Antibody variants against the SWAP1 protein of Arabidopsis

The surface covered by this antibody Fv was a mostly helical patch of SUPPRESSOR-OF-WHITE-APRICOT/SURP RNA-binding domain containing protein 1 (SWAP1) from Arabidopsis thaliana. It comprised a short loop leading into a lysine-rich helix, a stretch of aromatic and acidic side chains, and another stretch mixing charged and hydrophobic ones. All structures and binding effects described here were computed, and experiments would be needed to confirm them.

Target sequence: LPADVAMELNGVLGNLNGTKESIKSAKIWFMQRSPFAPALAEALRDRVFAMDDSDRQMHIVYLANDILFDSLQRRTNLHEFDNEALAFRPILGSMLGRIYHFPQNKEENQSRLEKILQFWASKEVFDQDTISSLEKEMKSGP

Starting antibody: VH: QVQLQESGPGLVKPSQTLSLTCTVSGYSFTDYWIHWVRQAPGQGLEWMGSINPRGGQTSYNQKFKDRLTISKDTSKNQVVLTMTNMDPVDTATYYCARDLFENQSYFDYWGHGTLVTVSS VL: DIVMTQTPLSLPVTPGEPASISCRASQSVSSKLAWYQQKPGQAPRLLIYEASDRATGIPPRFSGSGYGTDFTLTINNIESEDAAYYFCQQYENFPYTFGEGTKVEIK

The predicted pose of the binder on its target:
């Protein structure tokens, strides 16, 4: 990940404040850097692990959701995941697991994360096998 | 069963402050954003603003930024709209509505609306 | 602000026939477009989201199409209970904005 992109990412994540505006702005920035999607997704997961505030952790999940939905609209083959879905797939299970077991707001976080997985399944962001695997990893914990 | 219900005064005098309450039931209050949308008589709909009921973060239509406040009371499953300096052009039916997750800001459930008339 | 222009503003219809309502955005909203039905004295009811997906419980005679700036709501086999106002809404950019509405009425 280029040093300038990494520095920009830190700024973008610092401006996430849970508003729909901040999440949309971060998504636009991310999508403009689509070639770096795997490294950026990994950096988002790493940031969730470093955070000690589950509200801020959830803002990153909302960002990931916004990215995945935008990329779904661009998917050219129904049987293959798009670039961003492929980038997030390997890191989502651990990212969600970190939040699922975080003590702050635990019950609310668990409910929200389960609904997000079902939403992704209903919109075919990921296939059902992938959703089942993510749910298993999320509930198993770190 | 999902329900949203607006309550508040039906008549407000010019320059006074309006306070409307949206009470929700039938789902977890913190799971969905709540929006306020108004409709002047015989006119279309106008989005006013929204609140994330989990953290209380708000977004406002810039048109109303200086006089609109949206707040919440999680213990009562309520969202409150406060709008200062009311004017006769603000006469409208005010709705609360919930959006589906995050980047899906279409409104799957609406309240029944409450008419607010602003006149002397 | 993104201006949503609906045509026609008034649409008299005959039961059993199809009807179409157009919604044009002043700039692209991609697929972030919803349609609502509003009967007199009632709140809006979601019909279509994501330009073409029917909301839960919406009969298949309602369909949506379009992408970018030009969108259409089609009501096949109009029924008398379909007399209502119909609104489009974009949710691509803040502020979210609605069309002025189309009054569908049985003639």
């Amino acid at each position: 990940l280029p040093a300038d992109v990494a520095m920009e990412l830190n700024g973008v994540l610092g401006n996430l404040n849970g508003t729909k505006e901040s999440i949309k702005s971060a998504k636009i920035w991310f999508m403009q850097r689509s070639p770096f999607a795997p490294a950026l997704a990994e950096a988002l997961r790493d940031r969730v692990f470093a955070m000690d505030d589950s509200d801020r952790q959830m803002h990153i999940v909302y960002l990931a959701n916004d990215i995945l939905f935008d990329s779904l609209q661009r998917r050219t083959n129904l049987h293959e995941f798009d670039n961003e879905a492929l980038a997030f797939r390997p890191i989502l299970g651990s990212m969600l697991g970190r939040i699922y077991h975080f003590p702050q707001n635990k019950e609310e976080n668990q409910s929200r994360l389960e609904k997000i997985l079902q939403f992704w399944a209903s919109k075919e962001v990921f296939d059902q096998d992938t959703i089942s695997s993510l749910e298993k990893e999320m509930k198993s914990g770190p | 069963q999902v329900q949203l219900q607006e309550s508040g005064p039906g008549l407000v005098k010019p320059s006074q402050t309006l306070s409307l309450t949206c009470t929700v039931s039938g789902y977890s209050f913190t799971d969905y954003w709540i929006h306020w949308v108004r409709q002047a008589p015989g006119q279309g709909l106008e989005w006013m603003g929204s609140i994330n009921p989990r953290g209380g973060q708000t977004s406002y239509n810039q048109k109303f930024k200086d006089r609109l406040t949206i707040s919440k009371d999680t213990s009562k499953n309520q969202v409150v709209l406060t709008m200062t300096n009311m004017d006769p052009v603000d006469t409208a039916t005010y709705y609360c509505a919930r959006d589906l997750f995050e980047n899906q800001s279409y409104f799957d459930y609406w309240g029944h609306g409450t008419l607010v008339t602003v006149s002397s | 602000d993104i201006v949503m222009t609906q045509t026609p503003l008034s649409l008299p219809v005959t039961p059993g026939e199809p009807a179409s309502i157009s919604c044009r955005a002043s700039q692209s909203v991609s697929s972030k477009l919803a349609w609502y039905q509003q009967k007199p004295g009632q709140a809006p009811r979601l019909l279509i989201y994501e330009a073409s997906d029917r909301a839960t419980g919406i009969p298949p005679r309602f369909s949506g199409s379009g992408y970018g700036t030009d969108f259409t709501l089609t009501i096949n086999n109009i029924e008398s209970e379909d007399a209502a106002y119909y609104f489009c809404q974009q949710y691509e950019n803040f502020p979210y904005t609605f069309g002025e509405g189309t009054k569908v009425e049985i003639k």

Residues were numbered sequentially along each chain, without an antibody numbering scheme. Each variant was made from, and compared with, the best design so far, called the template.

Variant 1. The light-chain mutations p.Lys32His/p.Glu50Ala replaced a CDR-L1 lysine that grazed target Phe69 and a CDR-L2 glutamate that hydrogen-bonded to target Gln73. Predicted binding was about the same, and the template was kept. Neither new residue held a steady contact. The glutamate's bond may have been dispensable, or its loss may have been offset by a new salt bridge between heavy-chain Arg54 and target Glu108.

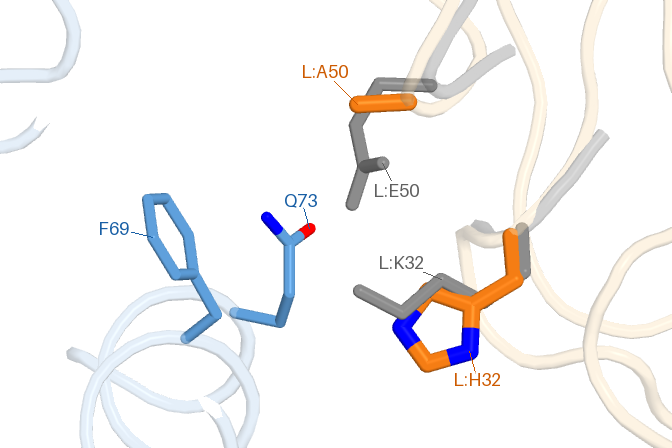
Light-chain p.Lys32His/p.Glu50Ala is shown with old side chains in gray, new ones in orange, and target Phe69 and Gln73 in blue. These views use one predicted model apiece and draw its polar contacts as dashes; the text follows the consensus of the predictions, so the two can differ.

Variant 2. Heavy-chain p.Asn103His/light-chain p.Lys32Trp altered two residues near target Phe69. The CDR-H3 asparagine had rested against that ring and hydrogen-bonded to target Asn65 and Asp66, while the lysine had scarcely reached it. The variant ranked level with the template and was set aside. The tryptophan lay against target Phe69 and Gln73, and the histidine kept the Asp66 bond but lost the one to Asn65. Gain and loss may have cancelled.

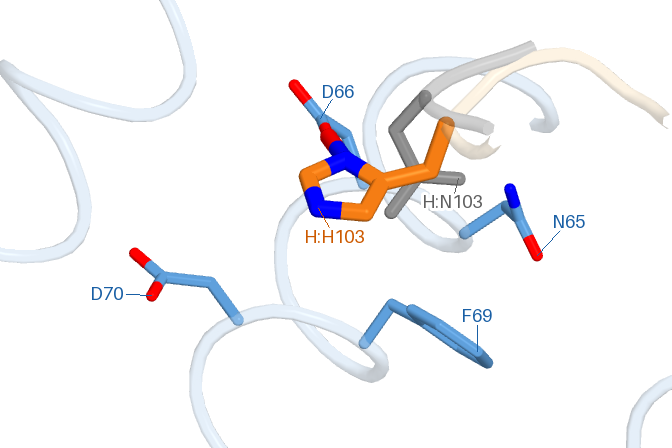
Heavy-chain p.Asn103His is shown beside target Asn65, Asp66, Phe69 and Asp70.

Variant 3. Heavy-chain p.Trp33Leu/p.Asn103Tyr changed the same asparagine along with a CDR-H1 tryptophan that covered target Thr19 and Lys20. The pair was predicted to impair binding and was dropped. The modelled arrangement of the complex was too uncertain for new contacts to be read, and neither mutation could be blamed alone.

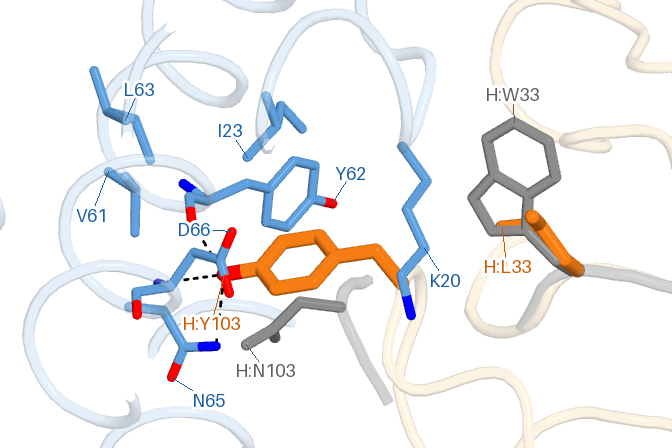
Heavy-chain p.Trp33Leu/p.Asn103Tyr is shown near target Lys20, Tyr62, Asn65 and Asp66, with the old binder laid onto the new pose.

Variant 4. Heavy-chain p.Glu102Phe/light-chain p.Lys32Tyr introduced two aromatic rings. The CDR-H3 glutamate had leaned on target Tyr62 and bonded through its backbone to target Lys20, and the lysine had only brushed target Phe69. Predicted binding was stronger, and this variant became the template. Heavy-chain Phe102 nestled among target Tyr62, Ile116 and Phe119, with a backbone hydrogen bond to Asn65. Light-chain Tyr32 met target Phe69 and hydrogen-bonded to Asp70. A hydrophobic cluster plausibly suited phenylalanine better than a carboxylate, which is costly to remove from water, but the two mutations' contributions were not separated.

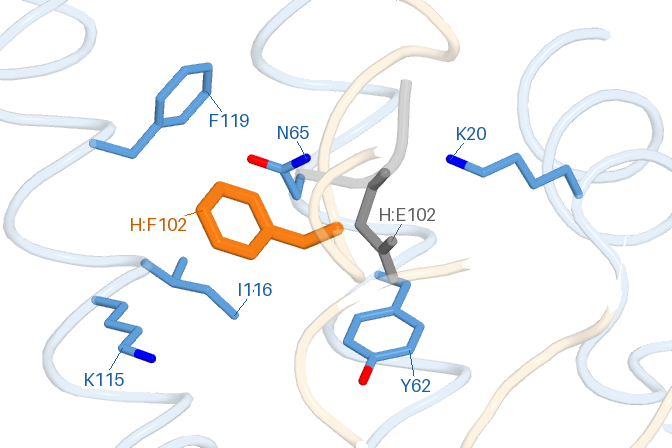
Heavy-chain p.Glu102Phe is shown among target Lys20, Tyr62, Asn65, Lys115, Ile116 and Phe119.

Variant 5. Light-chain p.Ser31Asn lengthened a CDR-L1 residue that hydrogen-bonded to target Gln73. It was expected to make little difference and was not retained. Asparagine preserved the bond and added some packing against the same glutamine, so the two polar side chains probably did much the same job.

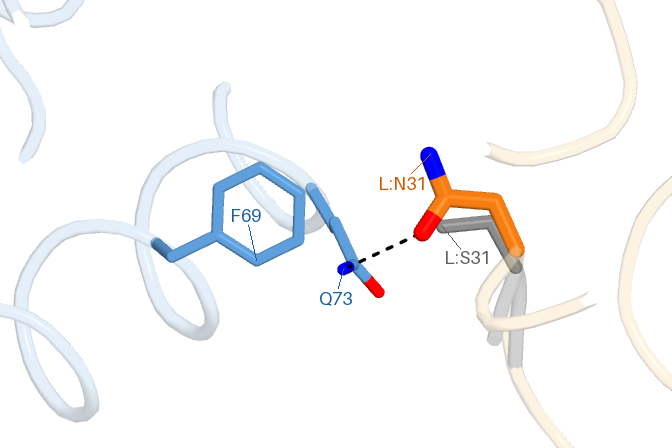
Light-chain p.Ser31Asn is shown with target Phe69 and Gln73.

Variant 6. Heavy-chain p.Ser105Phe put a ring in place of a CDR-H3 serine that made only glancing contact with target Lys20. The ranking hardly moved, and the template stood. Phenylalanine settled against that lysine, but backbone hydrogen bonds from heavy-chain Phe102 to target Asn65 and from heavy-chain Asn103 to target Lys20 disappeared. The added packing may merely have balanced those losses.

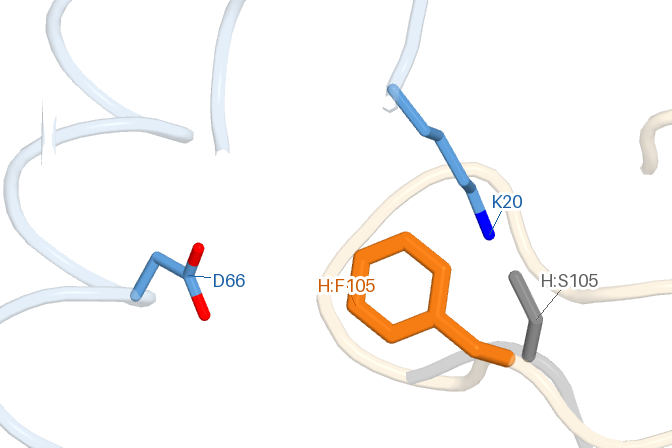
Heavy-chain p.Ser105Phe is shown with target Lys20 and Asp66.

Variant 7. Heavy-chain p.Ser105Tyr replaced the same serine at the fringe of target Lys20. It was predicted to boost binding greatly and was carried forward. Tyrosine fitted against target Lys20, Lys24 and Asp66 and hydrogen-bonded to the aspartate. Because phenylalanine had made no clear difference, the comparison pointed to the hydroxyl group, which likely secured the ring beside the lysines while giving the carboxylate a polar partner.

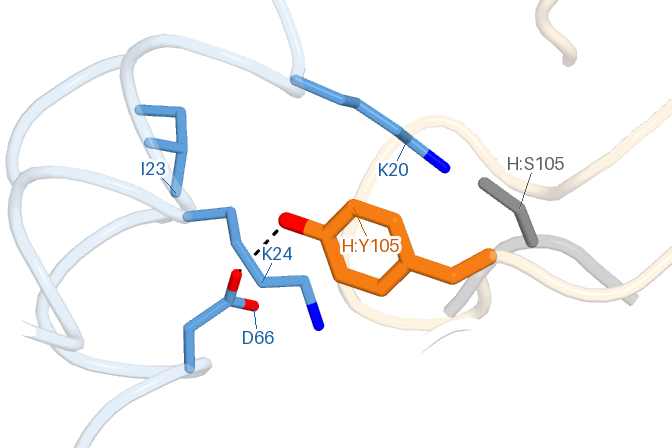
Heavy-chain p.Ser105Tyr is shown with target Lys20, Ile23, Lys24 and Asp66.

Variant 8. Light-chain p.Ser31Leu exchanged the serine bonded to target Gln73 for a nonpolar residue. Predicted binding was essentially unchanged, so serine stayed. Leucine gave up the hydrogen bond and simply rested against the glutamine. Together with the asparagine result, this suggested a tolerant position.

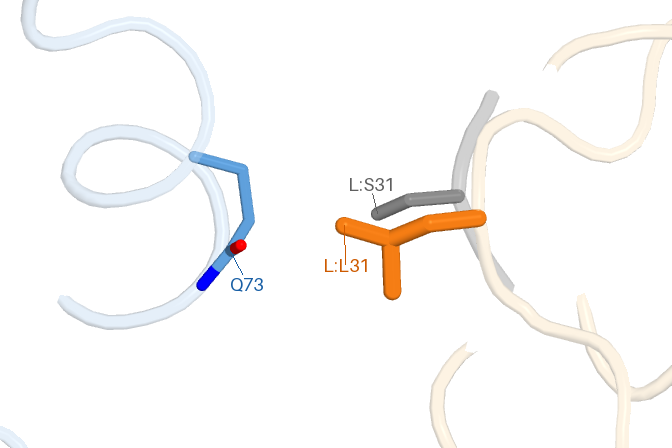
Light-chain p.Ser31Leu is shown next to target Gln73.

Variant 9. Heavy-chain p.Trp33Tyr changed the ring lying across target Gly18, Thr19 and Lys20. The variant ranked higher and became the template. Tyrosine stayed against Lys20 and hydrogen-bonded to the backbone of Gly18, while heavy-chain Ser59 gained a bond to target Glu21. Loops often leave backbone groups available for bonding, and tyrosine probably exploited one without sacrificing its packing on the lysine.

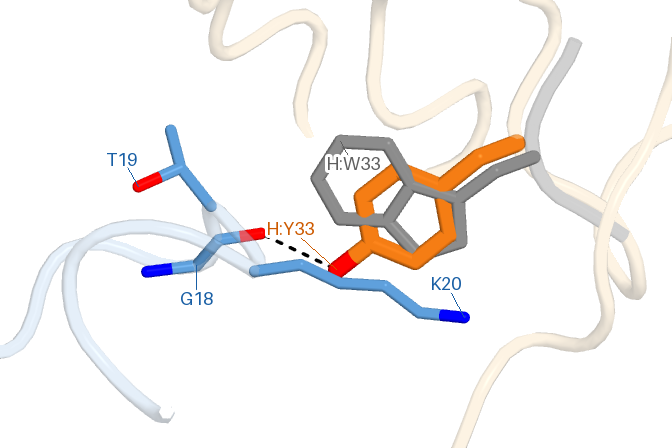
Heavy-chain p.Trp33Tyr is shown against target Gly18, Thr19 and Lys20.

Variant 10. Heavy-chain p.Asn103Ser shortened a residue that by now touched target Phe69 and Phe119 and bonded through its backbone to target Lys20. It was expected neither to help nor to hurt, and the template was unchanged. Serine kept the backbone bond and the Phe119 contact but no longer reached Phe69, implying that the asparagine's contact with that ring contributed little.

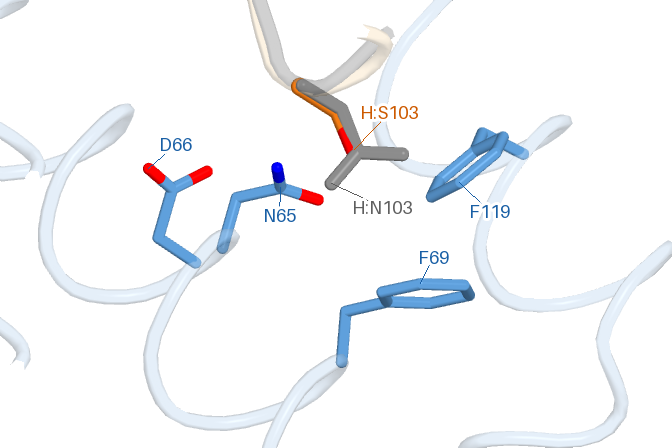
Heavy-chain p.Asn103Ser is shown with target Asn65, Asp66, Phe69 and Phe119.

Variant 11. Heavy-chain p.Asn103Gly removed the side chain that touched target Phe69 and Phe119. It was predicted to improve binding and entered the template. Only the backbone bond to target Lys20 remained, and nothing was gained elsewhere, so the contacts did not explain the result. Glycine can adopt backbone angles that are unfavorable for serine and asparagine, and it may have eased strain in CDR-H3.

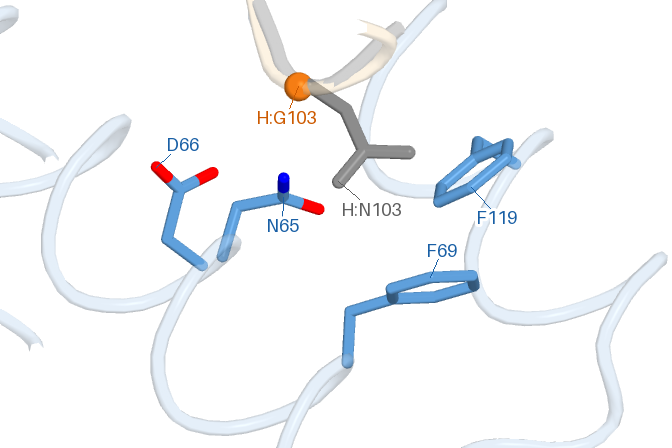
Heavy-chain p.Asn103Gly is shown with target Asn65, Asp66, Phe69 and Phe119.

Variant 12. Heavy-chain p.Phe102Trp enlarged the ring seated among target Tyr62, Asn65, Ile116 and Phe119. Predicted binding was much weaker, and phenylalanine was kept. Tryptophan touched target Tyr62, Arg112 and Ile116 and made a backbone bond to Asn65, but it lost Phe119. Contacts in the other heavy-chain loops shifted too, suggesting that the larger ring fitted poorly and disturbed the surrounding interface.

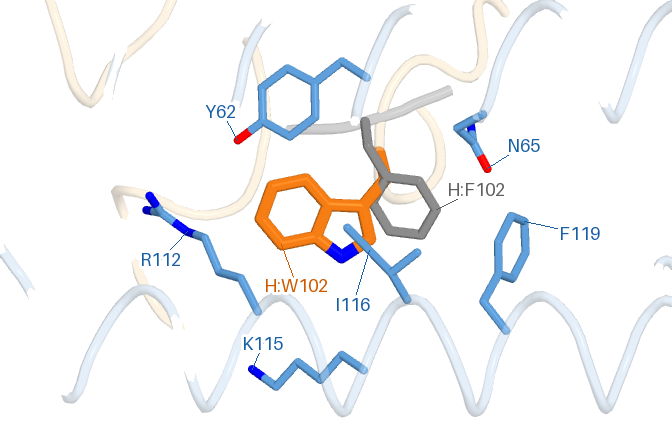
Heavy-chain p.Phe102Trp is shown among target Tyr62, Asn65, Arg112, Lys115, Ile116 and Phe119.

Variant 13. Heavy-chain p.Asp31Trp/light-chain p.Phe94Lys changed two separate regions. The CDR-H1 aspartate had formed salt bridges with target Arg112 and Lys115, despite lying near the like-charged Glu108. The CDR-L3 phenylalanine had covered target Lys20, Glu21 and Lys24. The pair was predicted to diminish binding and was discarded. Tryptophan spread over target Glu108, Ser111, Arg112 and Lys115, while the new lysine touched only target Glu21. The lost salt bridges, the reduced light-chain packing or a positive charge near the target's lysines could each have been responsible.

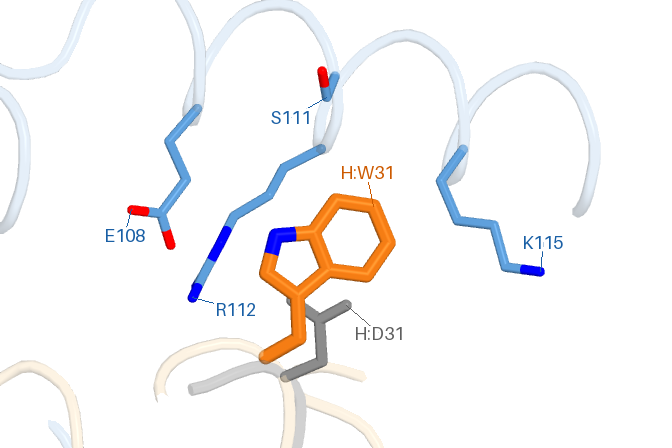
Heavy-chain p.Asp31Trp is shown with target Glu108, Ser111, Arg112 and Lys115.

Variant 14. Heavy-chain p.Gln57Asp replaced a CDR-H2 glutamine that lay along target Asn17 and Gly18. The variant ranked about equal to the template and was not adopted. Aspartate hydrogen-bonded to the Gly18 backbone but lost touch with Asn17, apparently an even trade.

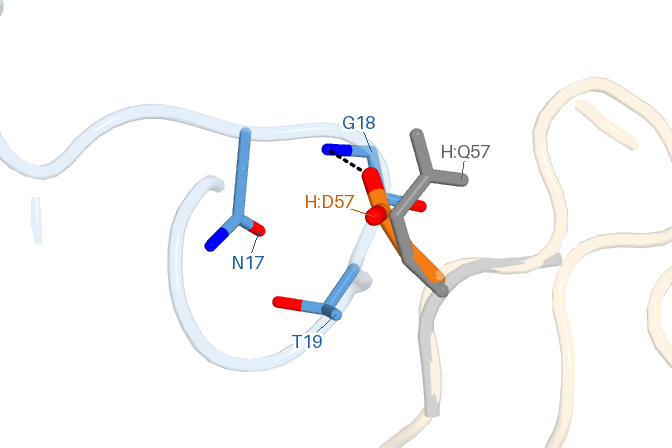
Heavy-chain p.Gln57Asp is shown beside target Asn17, Gly18 and Thr19.

The best design overall was variant 11, which carried heavy-chain p.Trp33Tyr/p.Glu102Phe/p.Asn103Gly/p.Ser105Tyr and light-chain p.Lys32Tyr. It ranked far higher than the starting antibody, and its interface was modelled with confidence.

Final antibody: VH: QVQLQESGPGLVKPSQTLSLTCTVSGYSFTDYYIHWVRQAPGQGLEWMGSINPRGGQTSYNQKFKDRLTISKDTSKNQVVLTMTNMDPVDTATYYCARDLFFGQYYFDYWGHGTLVTVSS VL: DIVMTQTPLSLPVTPGEPASISCRASQSVSSYLAWYQQKPGQAPRLLIYEASDRATGIPPRFSGSGYGTDFTLTINNIESEDAAYYFCQQYENFPYTFGEGTKVEIK

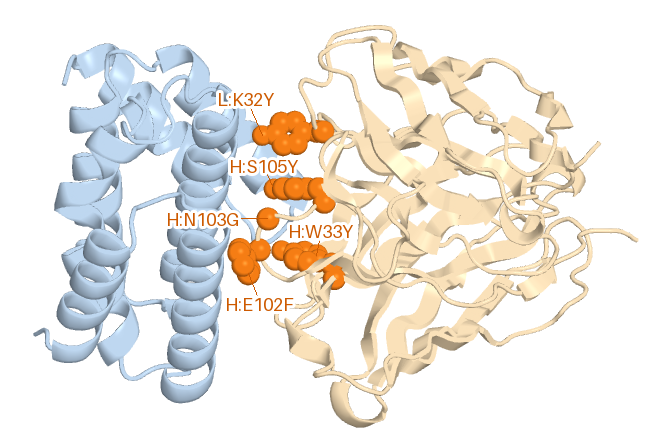
The whole final complex is shown with the target in pale blue, the binder in pale orange, and side chains that differ from the start as orange spheres.

The predictions favored an interface built around heavy-chain CDR-H3. There, Phe101 and Phe102 covered the hydrophobic patch around target Tyr62 and Ile116, with Phe102 also reaching target Phe119. Heavy-chain position 103 did best as glycine, and position 105 as tyrosine, whose hydroxyl could reach target Asp66. Target Lys20 served as a hub, held by a salt bridge from heavy-chain Asp99 and flanked by heavy-chain Tyr33 and Tyr105 and light-chain Phe94. At heavy-chain position 33, the preferred ring was again one that also made a hydrogen bond.

Around this core, the favored design set acidic residues against basic ones: heavy-chain Asp31 faced target Arg112 and Lys115, and light-chain Glu50 and Asp53 faced target Lys123. Light-chain Tyr32 engaged target Phe69 and Asp70, although its effect was never tested alone. Light-chain position 31 and heavy-chain position 57 tolerated the substitutions tried. The predictions argued most clearly against tryptophan at heavy-chain position 102. They also disfavored two combinations, heavy-chain p.Trp33Leu/p.Asn103Tyr and heavy-chain p.Asp31Trp/light-chain p.Phe94Lys. Overall, they favored rings of a fitting size and well-placed hydroxyl groups over added bulk alone.